# Nanobody variants against a HicB family antitoxin

Target, a bacterial type II toxin-antitoxin system HicB family antitoxin: MNTLTYKGYCGRFAYDPEADIFHGQVLHLADMITFQGRSIDALKQALADSVEDYLEFCAEEGKTPEKPYSGRFNVRLSPKVHQRIALEAARDGVSLNTWVAQALSKAVARHP

Starting nanobody (VHH): QLQLVESGGGLVQAGGSLRLSCTASGRTALMGWFRQGPGKEREFVASISWSGELTYYADSVKGRFTISRDNAKNTLYLQMNSLKSEDTAVYYCAKIRPSLAVAILQTVGGVSVWGKGTRVTVSS

Folding the sequences together gives this model.
Amino acid sequence: MNTLTYKGYCGRFAYDPEADIFHGQVLHLADMITFQGRSIDALKQALADSVEDYLEFCAEEGKTPEKPYSGRFNVRLSPKVHQRIALEAARDGVSLNTWVAQALSKAVARHP
Amino acid sequence: QLQLVESGGGLVQAGGSLRLSCTASGRTALMGWFRQGPGKEREFVASISWSGELTYYADSVKGRFTISRDNAKNTLYLQMNSLKSEDTAVYYCAKIRPSLAVAILQTVGGVSVWGKGTRVTVSS
């Protein structure tokens, strides 16, 4: 998977054999943010440069930058699992949301 | 605020050479040169990425002009060889917005900051 990240923005890139360069675009935004380079190190710098340019433009225009991930989403669980995690959260003295957020944080921290 | 100051313009005979410089008051990523000839619209000449790995040239100058940069000095250069009378123009240093679509990067619409310009006159 050909992706890079900078300040929470994820860019996907692909090699263009005709131009002998990598072209990239930031994912999950309505605005088009592009970057390009001939090496992985240059591509990382180009992503950073393009994200910083986007943020600077937003600030100059008084616009709130789009964020690819808000930290909020809906999940559907079986009633049995829902009951189980609600009981676990109650035992721990935390809200269901807090319990789930902590569990998901642990799960993603285990993956390199 | 970022400021761009060009230098090196002047009068030169056809077939001659000239080197333009542009000093930036701060770090810049994608930079380029544009020019405006008498009675013409401002047009793209060349651009260079921060790393120097990506350079682009207008067809009219390809093979004759070379863009380069010295990031330690925040300076952009344009080496102009084999000059022709049609190269007569005011040359502008430009900061180009790297996030924009590739098709826009080589147009005036891609430029966020312009220099004041330096005049190049090529006599026959």

The site combined a strand surface, including target Ile21, Thr34 and Gln36, with a loop at Arg38 and Ser39 and a helical face carrying the acidic residues Asp49, Asp53 and Glu56. Binder Arg27, Arg97 and Lys95 formed salt bridges with these three acids, respectively. Binder residues 98 to 100 spanned helix and strand, while binder Glu53, Leu54 and Tyr56 met the strands and loop.

Residues are numbered sequentially along each chain, not by an antibody scheme. All structures and binding effects described here were computed, and none was measured.

## Arg97 to Met

Binder Arg97, which lay against target Asp53 and Phe57 and paired with the aspartate's charge, was changed to Met. The variant scored below the starting design and could not be placed reliably on the target. Methionine offers a long chain without a charge, so the missing salt bridge was a likely cause.

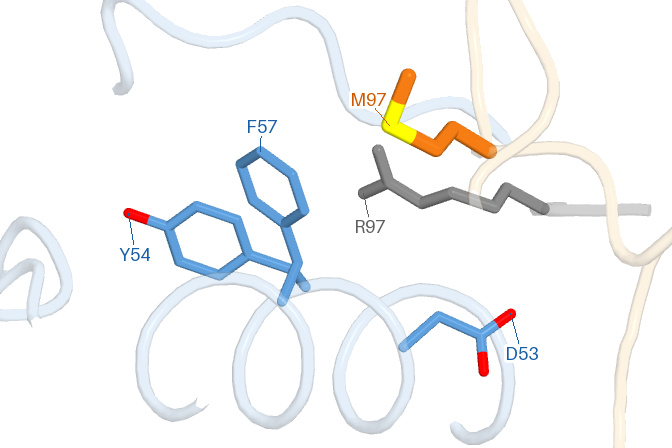
Arg97 to Met, with the old side chain in gray, the new one in orange, and target Asp53, Tyr54 and Phe57 in blue. Throughout, dashed lines are the polar contacts of just the one model drawn; the text counts only contacts that most of the models share.

## Val102 to Ile

Ile replaced binder Val102, which only grazed target His23, Thr34 and Gln36. Binding was predicted to be weaker, and the modelled position was uncertain. The extra methyl group may have crowded the strand, although such light contacts explained little.

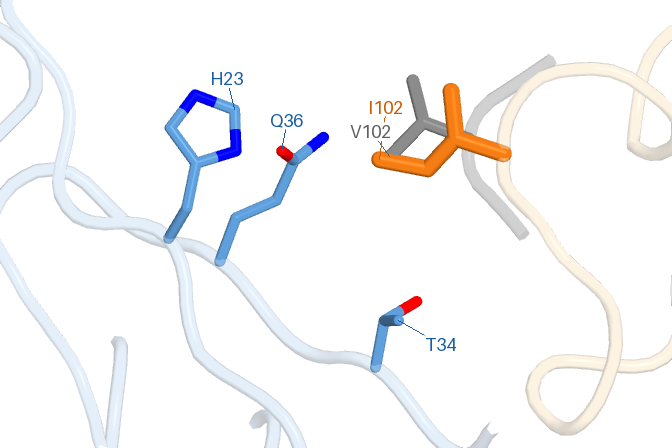
Val102 to Ile, beside target His23, Thr34 and Gln36.

## Ser99 to Asn and Val102 to Ala

Binder Ser99 became Asn, and the peripheral Val102 became Ala. The serine had sat against target Ser50 and Asp53, hydrogen bonding to Asp53 and, backbone to backbone, to Thr34. The pair scored below the working design, with no dependable model of the complex. A larger amide might have disturbed those bonds, but the two changes were not separated.

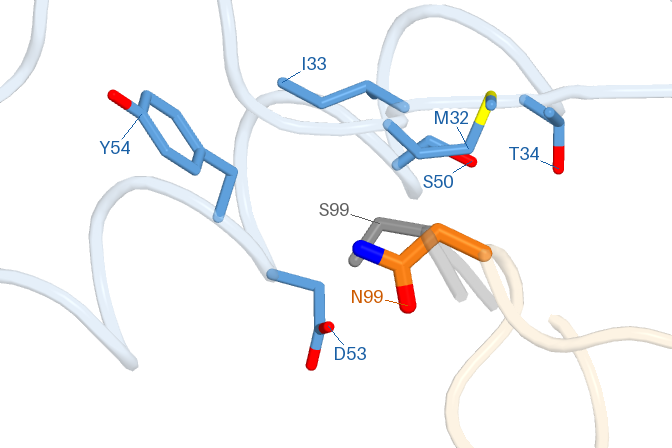
Ser99 to Asn, among target residues including Thr34, Ser50 and Asp53.

## Pro98 to Asn

Binder Pro98 rested on target Asp49 and Asp53, and its backbone hydrogen bonded to Ser50. With Asn there, the nanobody was predicted to bind more weakly. Its placement was unclear, possibly because the proline ring had held the binding loop in shape against the helix.

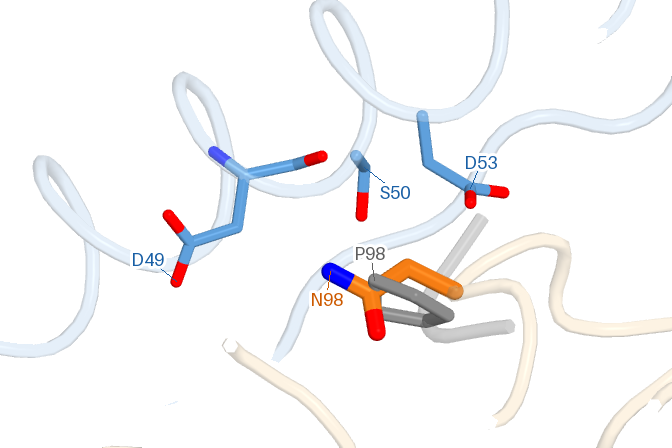
Pro98 to Asn, with target Asp49, Ser50 and Asp53.

## Arg97 to Tyr and Ser99 to Asp

Binder Arg97 and Ser99, both partners of target Asp53, became Tyr and Asp. This variant scored below the working design and gave no trustworthy contacts. Removing a positive charge and adding a negative one beside an acidic helix was plausibly unfavorable, though neither change could be blamed alone.

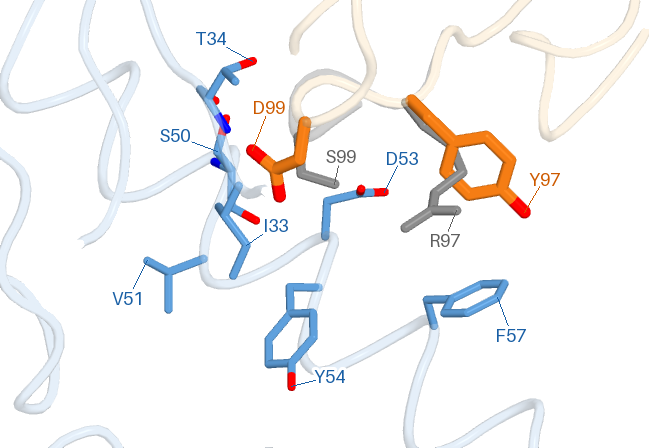
Arg97 to Tyr and Ser99 to Asp, overlaid on the earlier design's pose near target Thr34, Ser50, Asp53 and Phe57.

## Ser99 to Ile

Ile was introduced at binder Ser99, between target Thr34 and the helical Ser50 and Asp53. The prediction was for weaker binding, without a well-defined complex. A branched hydrocarbon cannot replace a hydroxyl's hydrogen bond and may have fitted poorly beside the aspartate.

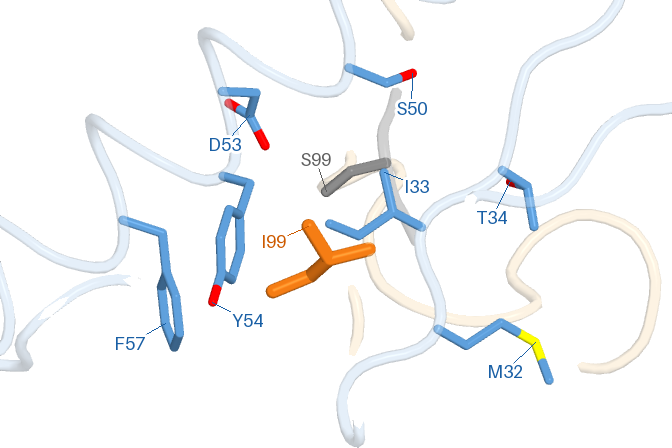
Ser99 to Ile, with target residues including Ile33, Thr34, Ser50 and Asp53.

## Pro98 to Ala and Ser99 to Thr

Binder Pro98 and Ser99, which together touched target Thr34, Asp49, Ser50 and Asp53, became Ala and Thr. The result scored below the working design, and its docking was uncertain. Threonine kept a hydroxyl, so its branching, the loss of proline's rigidity, or both may have been responsible.

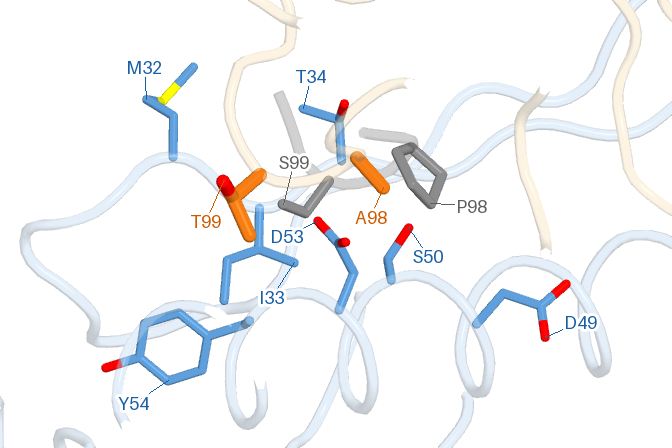
Pro98 to Ala and Ser99 to Thr, near target Thr34, Asp49, Ser50 and Asp53.

## Arg27 to Tyr and Leu100 to Val

Tyr replaced binder Arg27, the salt-bridge partner of target Asp49, and Val replaced binder Leu100, whose backbone bonded to target Thr34. The variant was predicted to bind more weakly and had no reliable placement. Either the lost charge pair or a branched residue next to the backbone bond could have contributed.

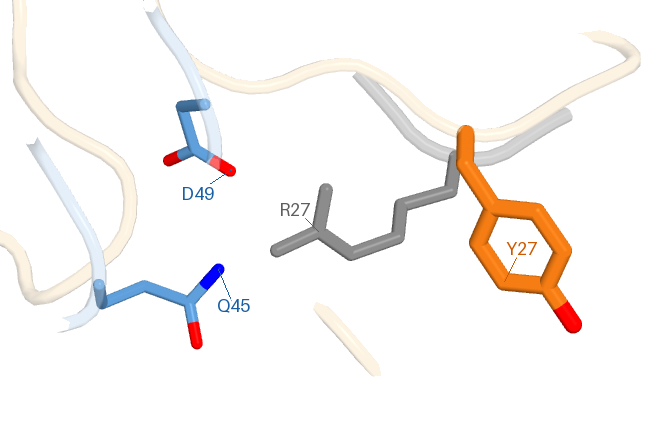
Arg27 to Tyr, overlaid on the earlier design's pose beside target Gln45 and Asp49.

## Glu53 to Asp

Binder Glu53, which hydrogen bonded to target Ser39 and through its backbone to Arg38, was shortened to Asp. The variant scored above the starting design and became the working design.

The aspartate gave up Ser39 but kept the backbone bond, added a hydrogen bond to the backbone of target Arg38, and settled against Arg38 and Ala42. Binder Val102 also closed onto target Gln36. The shorter side chain probably placed its carboxylate at a better distance from the target loop.

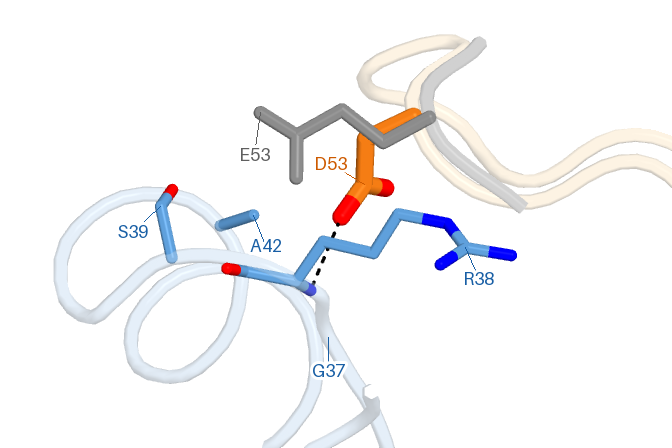
Glu53 to Asp, with target Gly37, Arg38, Ser39 and Ala42.

## Leu105 to Ile

Binder Leu105, in marginal contact with target Gln36, was changed to its isomer Ile. Predicted binding was weaker than for the new working design. Ile105 made no persistent contact with the target, and the interface offered no clear explanation.

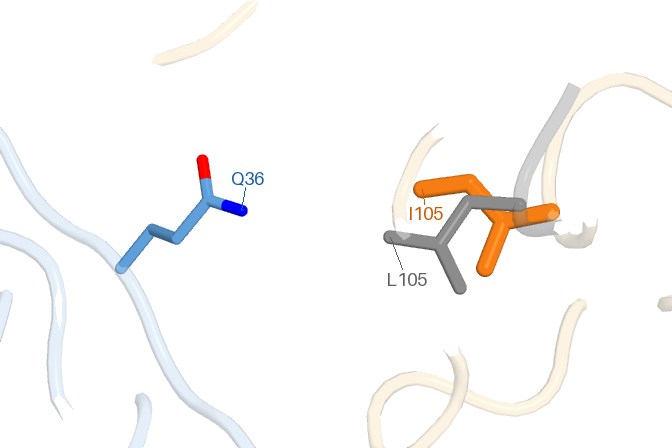
Leu105 to Ile, near target Gln36.

## Asp53 to Leu

Leu replaced binder Asp53, which had two hydrogen bonds to target Arg38 and lay against Arg38 and Ala42. This variant scored far below the working design, and no convincing complex emerged. Leucine resembles aspartate in shape but its side chain cannot accept a hydrogen bond, suggesting that polarity mattered here.

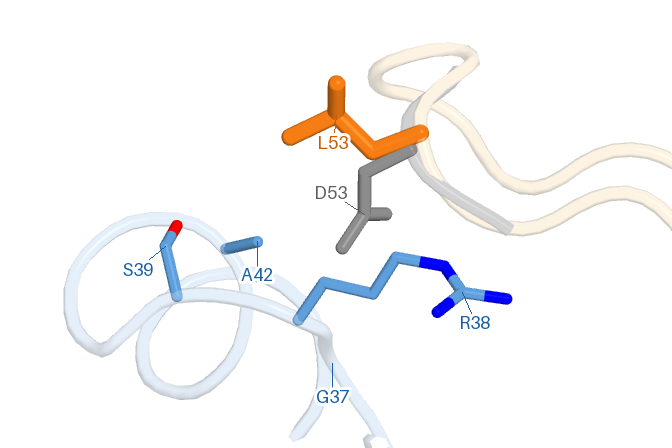
Binder Asp53 to Leu, overlaid on the earlier design's pose near target Arg38, Ser39 and Ala42.

## Leu105 to Gln

Binder Leu105, at the fringe of target Gln36, became Gln. The nanobody was predicted to bind more tightly, and the change was carried forward. Gln105 still only brushed Gln36, and binder Val102 lost its packing there, so the contacts did not explain the gain. A polar amide may simply have suited this edge better than leucine or isoleucine.

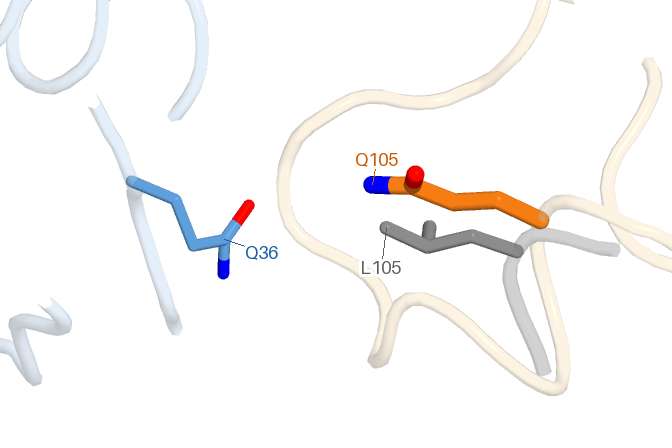
Leu105 to Gln, near target Gln36.

## Asp53 to Gly

Binder Asp53, still bonded to target Arg38 and touching Ala42, was reduced to Gly. Much weaker binding was predicted, with no settled orientation. As with leucine, loss of the carboxylate's bond to the target backbone was a likely cause, and glycine may also have loosened the binder loop.

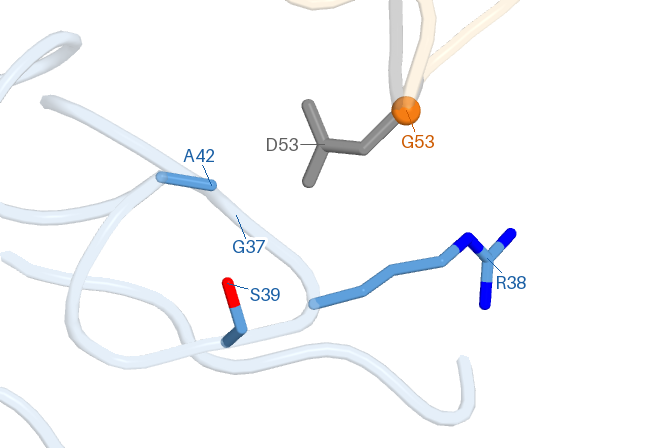
Binder Asp53 to Gly, overlaid on the earlier design's pose near target Arg38, Ser39 and Ala42.

## Ala29 to Asn

Asn took the place of binder Ala29, which sat against target Asp49. The variant scored far below the working design. Asn29 still touched Asp49, but binder Trp50 lost its contact with target Gln45, and binder Lys95 lost its salt bridge with target Glu56. The larger residue may have shifted the nanobody against the helix, disturbing contacts on both sides.

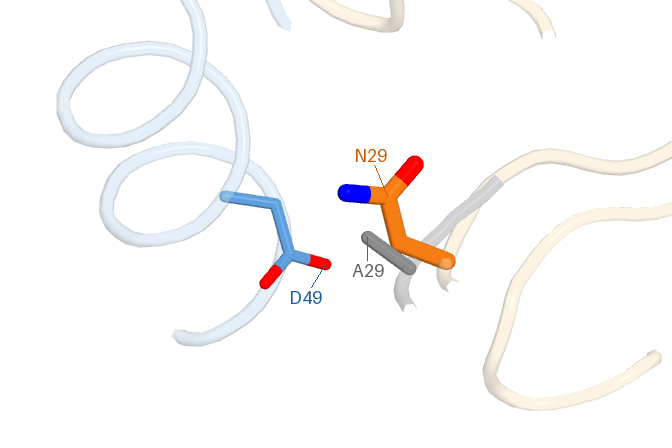
Ala29 to Asn, beside target Asp49.

## Thr28 to Val and Ala101 to Pro

Binder Thr28, which had no lasting target contact, became Val, and binder Ala101, which skimmed target Thr34, became Pro. Together they scored above the working design, and both were kept.

Val28 remained without a stable contact, whereas Pro101 lay against target Met32. Binder Ser99 gained contact with target Ile33 and a backbone hydrogen bond to target Asp53, and binder Val102 returned to target Gln36. Proline may have added nonpolar contact and stiffened the loop, but its contribution was not isolated from that of Val28.

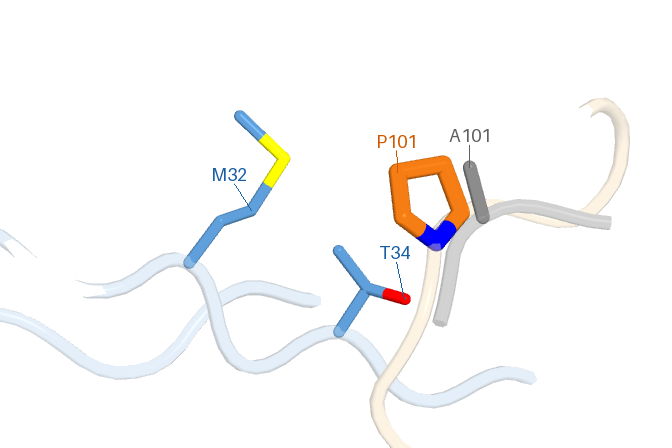
Ala101 to Pro, with target Met32 and Thr34.

## Ser99 to Gln

Binder Ser99, now engaging target Ile33, Thr34, Ser50 and Asp53, was lengthened to Gln. The variant was predicted to bind more weakly. Gln99 retained all of those interactions and also reached target Tyr54, so lost contacts were not the explanation. Confining a longer, flexible side chain may have cost more than the extra contact returned.

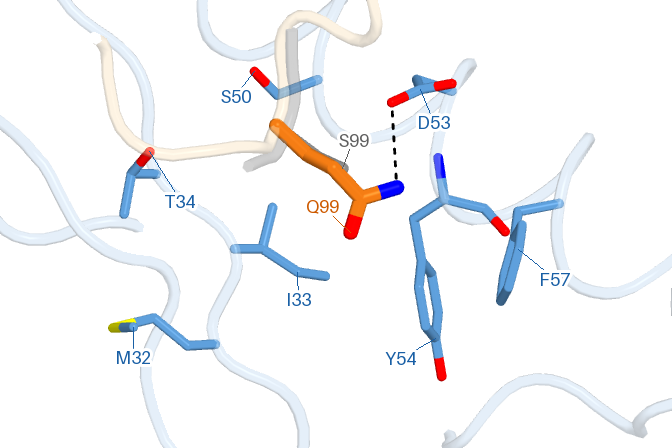
Ser99 to Gln, among target residues including Ile33, Thr34, Ser50, Asp53 and Tyr54.

## Arg97 to Tyr and Pro101 to Leu

Tyr replaced binder Arg97, next to target Asp53 and Phe57, while Leu replaced binder Pro101, next to target Met32. The combination scored far below the working design and could not be positioned with confidence. It removed both a positive charge and a backbone constraint, either of which could have mattered.

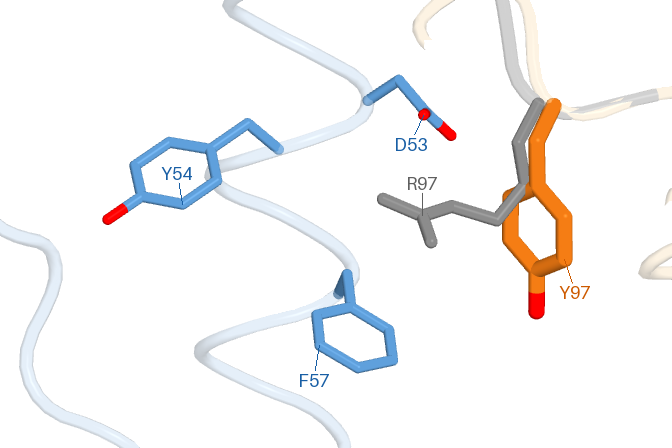
Arg97 to Tyr, with target Asp53, Tyr54 and Phe57.

## Leu100 to Gly

Binder Leu100, linked to target Thr34 through its backbone, was changed to Gly. Predicted binding weakened greatly. Gly100 kept that link, but binder Pro98 lost its contact with target Asp49 and its bond to Ser50. The backbone pairing of binder Ser99 with Thr34 gave way to a side-chain bond to the same target backbone. Glycine's flexibility probably let the loop rearrange.

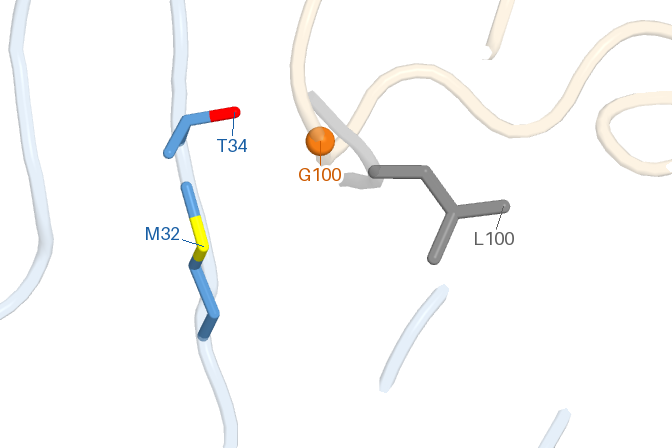
Leu100 to Gly, near target Met32 and Thr34.

## Arg27 to Met and Ser51 to Met

Met replaced both binder Arg27, paired with target Asp49, and binder Ser51, which scarcely reached target Ala42. The variant scored about level with the working design and was not adopted. Met27 had no consistent target contact, and binder Ser99 lost its backbone bond to target Asp53, but Met51 lay against target Ala42 and Gln45. The new packing may have offset the losses, although neither change was tried alone.

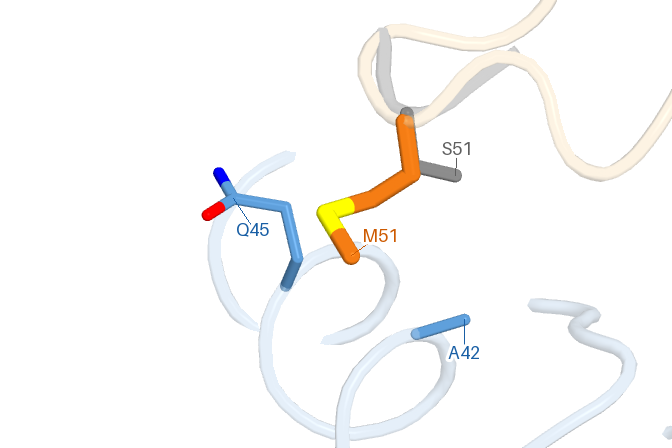
Ser51 to Met, with target Ala42 and Gln45.

## The final design and what the target favors

The best design carried Thr28 to Val, Glu53 to Asp, Ala101 to Pro and Leu105 to Gln. It scored far above the start, and its interface was predicted with moderate confidence.

Final nanobody: QLQLVESGGGLVQAGGSLRLSCTASGRVALMGWFRQGPGKEREFVASISWSGDLTYYADSVKGRFTISRDNAKNTLYLQMNSLKSEDTAVYYCAKIRPSLPVAIQQTVGGVSVWGKGTRVTVSS

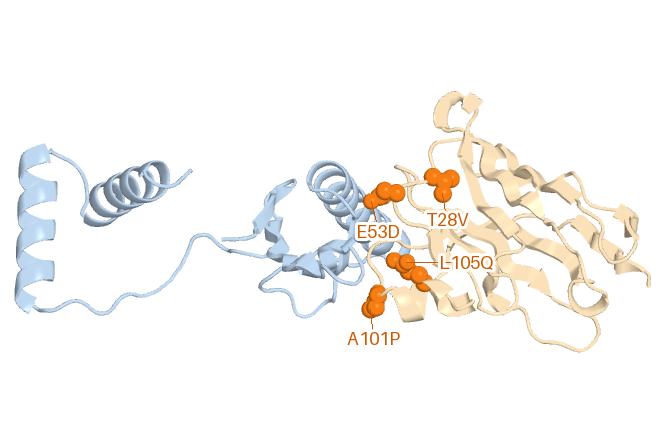
The final complex, with the target in pale blue, the binder in pale orange and the side chains that differ from the start as orange spheres.

The predictions favored a binder that met the acidic helix with positive charges: binder Arg27 at target Asp49, Lys95 at Glu56, and Arg97 at Asp53. They also favored a firm loop spanning helix and strand. Binder Pro98 lay on the helix, small polar Ser99 bonded to both surfaces, and Leu100 appeared to support the backbone pairing with target Thr34. Binder Pro101, favored together with Val28, met target Met32, and binder Val102 met target Gln36.

At the target loop, the preferred residue was a short hydrogen-bond acceptor, binder Asp53, beside the nonpolar Leu54 that covered target Ile21 and Gln36 to Arg38. Binder Trp50 supplied aromatic packing at target Gln45, while small Ala suited binder position 29 and polar Gln suited position 105.

The predictions argued against removing the charge at binder position 97, enlarging residues 29 or 99, replacing Pro98, putting Leu or Gly at 53, or putting Gly at 100. Extra contact alone did not ensure tighter predicted binding, which appeared to depend on keeping the binder's loops in position for their hydrogen bonds.